The target is a HEPN domain-containing protein from Weeksellaceae.

Target sequence: MAINNYEDKSDKTHASAVLLNKNNHYNSSIHCYYYSCFQLLKHFLIEVCNYTEQELNDKTKDKDSHNTIITLAKKYFIENGINSTTLFSCLMLVKKHRITADYKQKFVQKSEVEDVEKKTLYFINDIKKRL

Starting antibody Fv, with heavy (H:) and light (L:) chains each numbered sequentially: VH: QVQLVQSGAEVKKPGSSVKVSCKASGGSFSDNVVSWVRQAPGQGLEWMGGIRVRYGRTNYAQKFQGRVTITADESSAYMELSSLRSEDTAVYYCATGDRSIGLLYLAYWGQGTLVTVSS VL: DIQMTQSPSTLSASVGDRVTITCRASQNISDQLAWYQQKPGKAPNLLIYKADNLLTGVPSRFSGSGSGTEFTLTISSLQPDDLATYYCQQLGIRSTFGQGTKVEVK

Every structure and binding effect described here is computed, not measured.

## Step 1: H:Tyr105Asp

H:Tyr105, in CDR-H3, rests against target Asn50. With aspartate in its place, predicted affinity increases greatly, and this design becomes the template.

H:Asp105 hydrogen-bonds to Asn50, and a small polar acceptor probably suits that amide better than a bulky ring does. Other residues also gain contacts: H:Leu103 with target Glu47, L:Ser30 with Glu79 and L:Lys50 with Asn50.

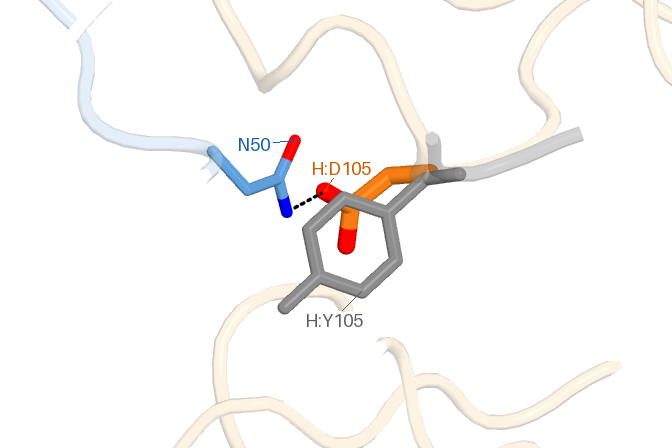
H:Tyr105Asp beside target Asn50, with the old side chain gray, the new one orange and the target blue. Throughout, dashed lines are the polar contacts of just the one model drawn; a bond that most other predictions lack is treated as absent in the text.

## Step 2: H:Arg99Lys/H:Gly102Tyr

H:Arg99 forms a salt bridge with target Glu47, while H:Gly102 only brushes Asn50 and Thr52. The double mutant is much less likely to bind, by the model.

The lysine keeps the charge but loses the bridge. The tyrosine lies along target Asn50, Tyr51 and Thr52 and hydrogen-bonds to Glu55, while L:Lys50 loses its packing against Glu55. Either the missing bridge or crowding by the ring could be responsible.

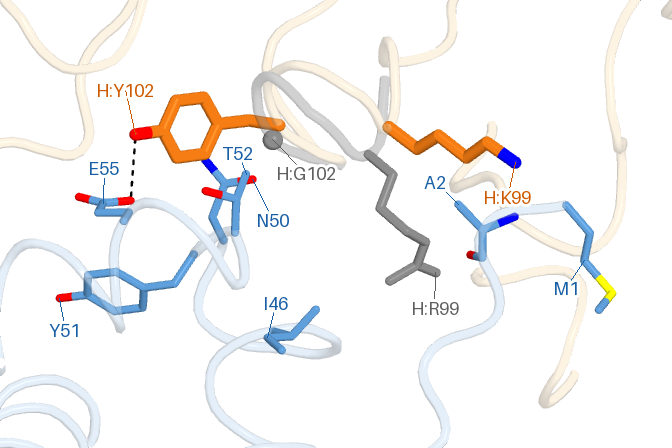
H:Arg99Lys/H:Gly102Tyr with target residues including Ala2, Asn50, Tyr51, Thr52 and Glu55.

## Step 3: H:Arg99Lys/H:Ser100Gly/H:Leu103Pro

H:Arg99 pairs with target Glu47, and H:Ser100 grazes Thr52. H:Leu103 leans on Glu47 and hydrogen-bonds through its backbone to Asn50. Predicted affinity decreases sharply.

The proline touches Asn50 without that bond, and Glu47 loses its salt bridges to both H:99 and H:Arg52. Stripping a carboxylate of its partners is plausibly costly, though no single mutation can be blamed.

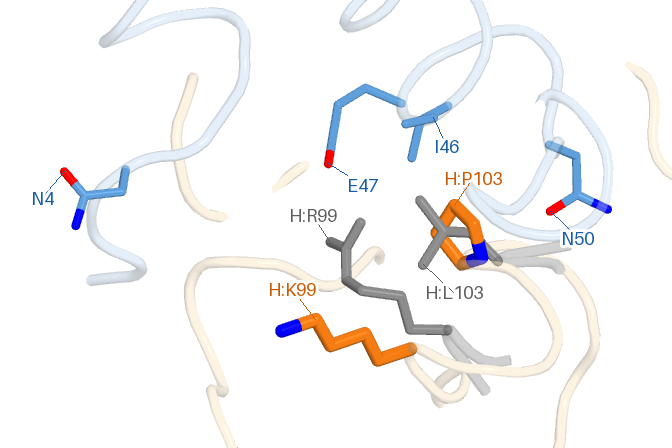
H:Arg99Lys and H:Leu103Pro near target Asn4, Ile46, Glu47 and Asn50.

## Step 4: H:Leu103Pro/L:Ser30Asp

H:Leu103 contacts target Glu47 and Asn50, and L:Ser30, in CDR-L1, hydrogen-bonds to Glu79. By the model, this pair leaves the antibody far less likely to bind.

The proline again lacks the backbone bond. L:Asp30 gains a salt bridge to target Lys75 but sits close to Glu79, so repulsion may offset the attraction. L:Gln27 also loses its bond to the Glu79 backbone.

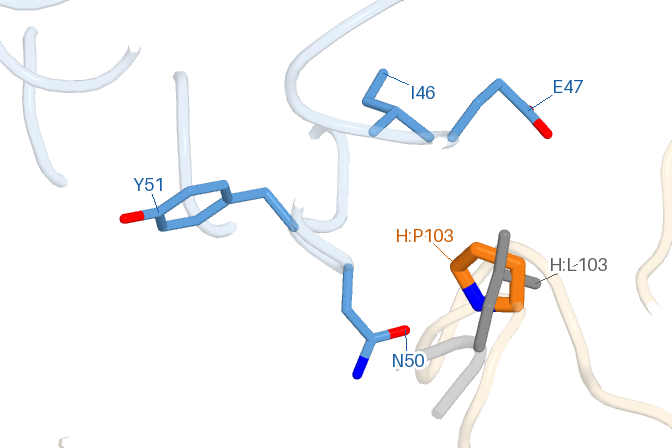
H:Leu103Pro with target Ile46, Glu47, Asn50 and Tyr51.

## Step 5: H:Arg99Tyr/L:Ile93Leu

H:Arg99 holds its salt bridge to target Glu47. L:Ile93, in CDR-L3, touches Tyr76 and Asn80 and makes a backbone hydrogen bond to the latter. Predicted affinity increases, and both mutations enter the template.

H:Tyr99 spreads across target Ala2, Ile3, Asn4, Ile46 and Glu47, and hydrogen-bonds to Glu47. L:Leu93 keeps only Tyr76. The tyrosine seems the likelier source of the gain, covering nonpolar surface while still partnering the carboxylate, but it is not tested alone.

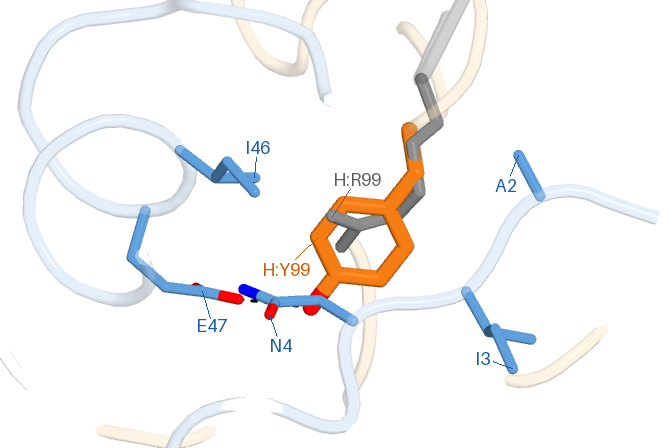
H:Arg99Tyr with target Ala2, Ile3, Asn4, Ile46 and Glu47.

## Step 6: H:Leu103Pro

H:Leu103 still lies against target Glu47, with its backbone bonded to Asn50. Proline alone brings a large decrease in predicted affinity.

Only packing against Asn50 remains, and H:Arg52 loses its bridge to Glu47. New salt bridges from H:Arg54 to target Glu7 and Asp8 do not compensate. Proline has no backbone NH and restricts loop shape, which may leave Glu47 and Asn50 poorly partnered in this template.

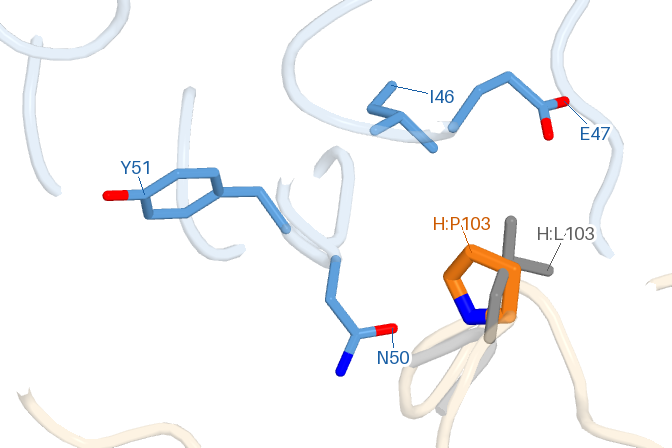
H:Leu103Pro beside target Ile46, Glu47, Asn50 and Tyr51.

## Step 7: H:Asp98Thr/H:Leu103Pro

H:Asp98 has no lasting contact with the target, whereas H:Leu103 meets Glu47 and Asn50. The result is less likely to bind than the template, by the model.

H:Thr98 also stays clear of the target, and the proline's contacts resemble those in step 6. The loss is smaller here, hinting that the proline's cost depends on its surroundings.

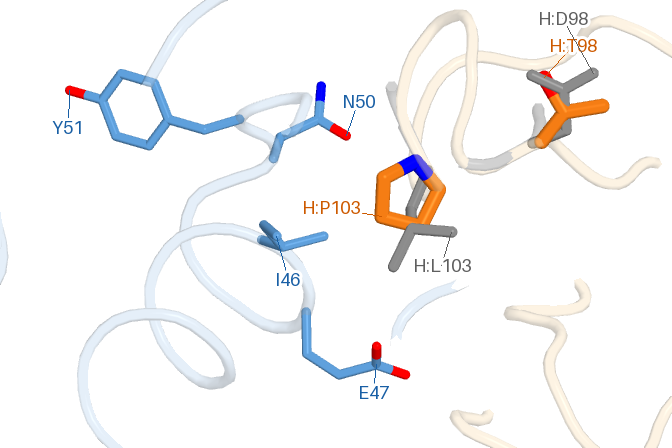
H:Asp98Thr/H:Leu103Pro with target Ile46, Glu47, Asn50 and Tyr51.

## Step 8: L:Ser30Asp

In the current template, L:Ser30 hydrogen-bonds to target Lys75. Predicted affinity decreases steeply with aspartate here.

The model cannot place this variant reliably, so its contacts are unknown. An acid next to a lysine looks attractive, but step 4 suggests that nearby target Glu79 repels it.

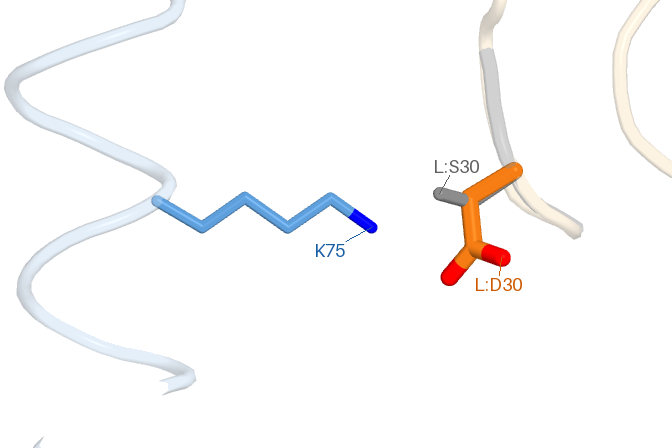
L:Ser30Asp near target Lys75, with the variant laid onto the template's pose.

## Step 9: H:Arg57Lys

H:Arg57, in CDR-H2, hydrogen-bonds to the backbones of target Glu47 and Arg130 and lies against Leu131. The lysine variant is much less likely to bind, by the model.

H:Lys57 finds no stable partner. Charge alone appears insufficient: arginine's broad guanidinium group can donate to several backbone carbonyls at once, which lysine's shorter side chain does less readily.

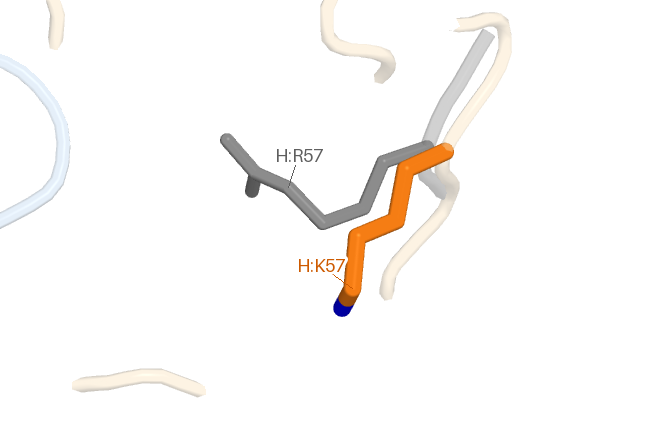
H:Arg57Lys, with the template laid onto the new pose and no target residue close enough to draw.

## Step 10: H:Leu103Pro/L:Ser30Asp

The pair from step 4 returns on the current template, where H:Leu103 contacts target Glu47 and Asn50 and L:Ser30 bonds to Lys75. Predicted affinity again decreases greatly.

No trustworthy binding arrangement emerges. The outcome agrees with steps 6 and 8, where each mutation is unfavorable alone.

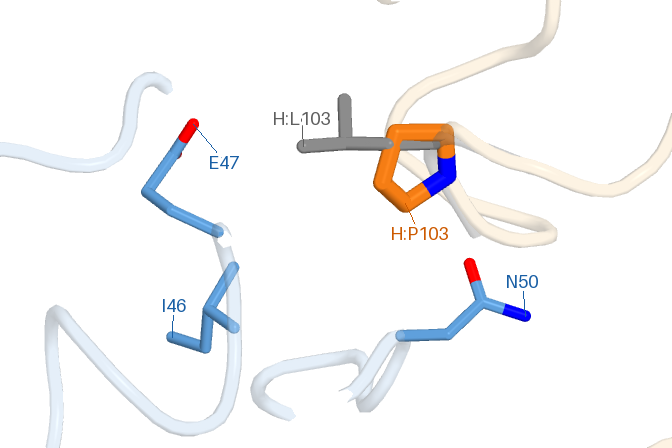
H:Leu103Pro with target Ile46, Glu47 and Asn50.

## Step 11: H:Tyr99Phe/H:Leu103His

H:Tyr99 covers the target patch around Ile3 and Ile46 and hydrogen-bonds to Glu47, which H:Leu103 also touches while bonding to Asn50. The model rates the mutant far less likely to bind.

Histidine preserves the leucine's contacts. Phenylalanine keeps target Ile3, Asn4 and Ile46 but loses Ala2 and Glu47. This points to the missing hydroxyl, although the histidine may contribute.

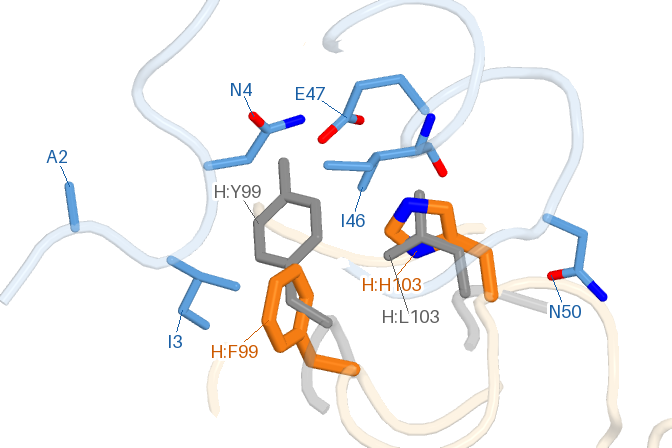
H:Tyr99Phe/H:Leu103His with target Ala2, Ile3, Asn4, Ile46, Glu47 and Asn50.

## Step 12: L:Ser30Gln/L:Asp31Tyr

L:Ser30 bonds to target Lys75, and L:Asp31 sits near the like-charged Glu55. Predicted affinity is essentially unchanged, and the template stays.

L:Gln30 hydrogen-bonds to target Tyr51 and Glu79 instead, while L:Tyr31 makes no persistent contact. Position L:30 seems to accept another neutral polar residue, and removing the acid at L:31 brings no evident benefit in this pairing.

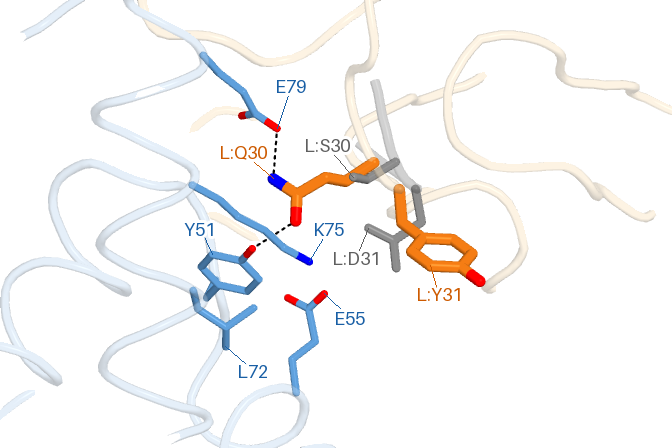
L:Ser30Gln/L:Asp31Tyr with target Tyr51, Glu55, Leu72, Lys75 and Glu79.

## Step 13: H:Tyr99Arg/H:Leu104Asn/L:Leu54Arg

H:Tyr99 spans the target's N-terminal residues, Ile46 and Glu47. H:Leu104 touches Asn50 and bonds to it through the backbone, while L:Leu54 has no regular target partner. Together, the mutations decrease predicted affinity.

H:Arg99 restores the Glu47 salt bridge but otherwise reaches only Ile3. H:Asn104 retains the leucine's contacts, and L:Arg54 adds none. Reduced coverage at H:99 is the likeliest explanation, consistent with step 5.

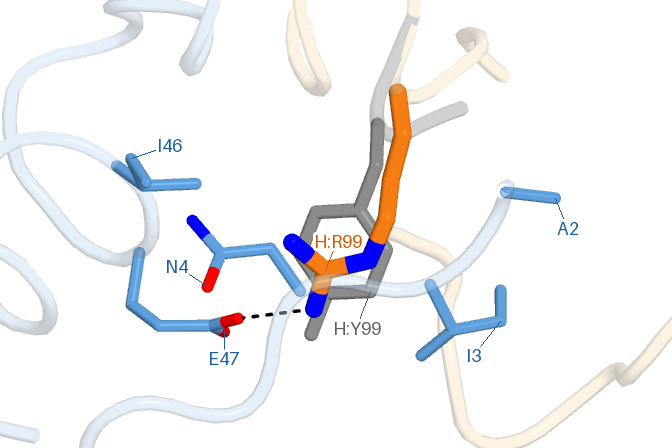
H:Tyr99Arg with target Ala2, Ile3, Asn4, Ile46 and Glu47.

## Step 14: H:Asp31Asn/H:Leu103Pro/L:Leu91Val

H:Asp31, in CDR-H1, makes no consistent target contact. H:Leu103 meets target Glu47 and Asn50, and L:Leu91 just grazes Asn50. This combination is more likely to bind, by the model, and becomes the template.

H:Asn31 and L:Val91 add no contacts themselves. The proline still lacks the backbone bond, but now nestles against target Ile46 as well as Asn50. H:Arg52 trades Glu47 for the Arg130 backbone, and H:Asn32 takes up Glu47 with a hydrogen bond. Perhaps the accompanying mutations let the loops settle in a way that accommodates proline; none earns the credit individually.

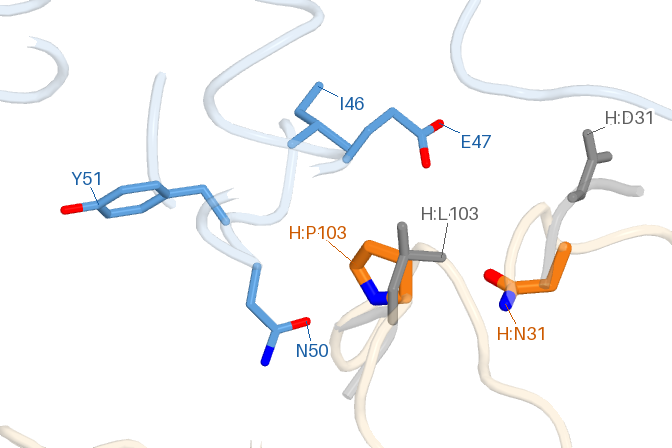
H:Asp31Asn and H:Leu103Pro with target Ile46, Glu47, Asn50 and Tyr51.

## Step 15: L:Lys50Asn

L:Lys50, in CDR-L2, lies against target Asn50 and Glu55, hydrogen-bonding to the backbone of the first and forming a salt bridge with the second. Asparagine produces a large decrease in predicted affinity.

The variant's placement is too uncertain to give contacts. A short, neutral side chain cannot form the salt bridge and probably cannot span both partners.

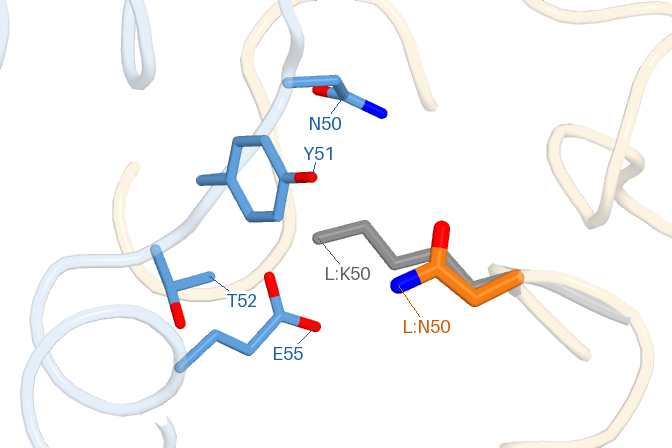
L:Lys50Asn near target Asn50, Tyr51, Thr52 and Glu55, with the variant laid onto the template's pose.

## Step 16: H:Arg54Lys/H:Gly102Ser

H:Arg54 forms salt bridges with target Glu7 and Asp8, and H:Gly102 lightly touches Asn50 and Thr52. By the model, the mutant is far less likely to bind.

The lysine holds only Glu7. The serine gains a hydrogen bond to Asn50, but H:Asn32 releases Glu47 and H:Arg52 swings back to it. The lost Asp8 bridge or the loss of glycine's flexibility could explain the drop.

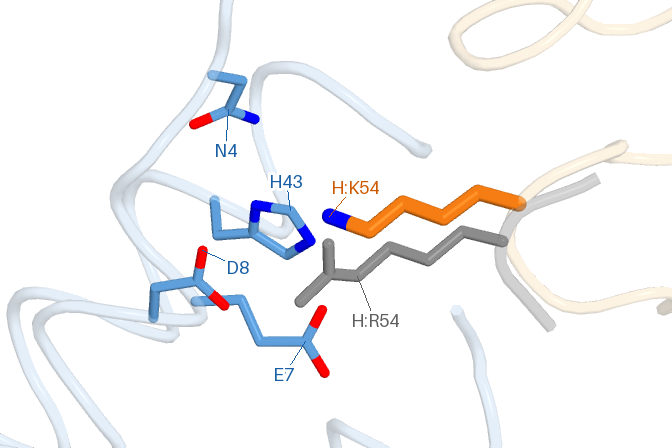
H:Arg54Lys with target Asn4, Glu7, Asp8 and His43.

## What this target wants

The best design comes from step 14 and carries H:Asp31Asn/H:Arg99Tyr/H:Leu103Pro/H:Tyr105Asp/L:Leu91Val/L:Ile93Leu. Its predicted affinity is far above that of the starting antibody, and its interface is modelled with confidence.

Final sequence: VH: QVQLVQSGAEVKKPGSSVKVSCKASGGSFSNNVVSWVRQAPGQGLEWMGGIRVRYGRTNYAQKFQGRVTITADESSAYMELSSLRSEDTAVYYCATGDYSIGPLDLAYWGQGTLVTVSS VL: DIQMTQSPSTLSASVGDRVTITCRASQNISDQLAWYQQKPGKAPNLLIYKADNLLTGVPSRFSGSGSGTEFTLTISSLQPDDLATYYCQQVGLRSTFGQGTKVEVK

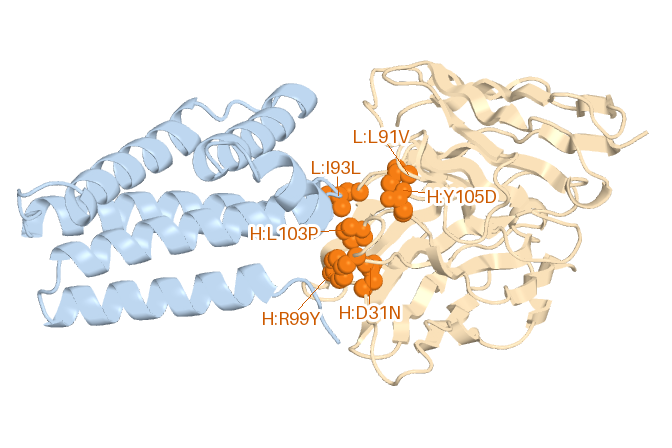
The final complex, with the target pale blue, the binder pale orange and side chains that differ from the start as orange spheres.

The predictions favor surrounding target Asn50 with hydrogen-bond partners: aspartate at H:105, the H:104 backbone, glutamine at L:32 and a lysine at L:50 that also pairs with Glu55. At H:99 they favor tyrosine, whose ring covers target Ile3, Asn4 and Ile46 while its hydroxyl shares Glu47 with H:Asn32.

In CDR-H2, the modelled interface uses arginines at H:52 and H:57 to hold the target's C-terminal backbone, arginine at H:54 for Glu7 and Asp8, and tyrosine at H:55 for Glu7, His43 and Leu131.

The predictions disfavor an acid at L:30, asparagine at L:50 and lysine at H:57. Lysine at H:54 or H:99, and larger residues at H:Gly102, also appear only in poorer designs, though always alongside other mutations. Proline at H:103 depends on context: it is disfavored alone, and improves a design here only in combination with H:Asn31 and L:Val91.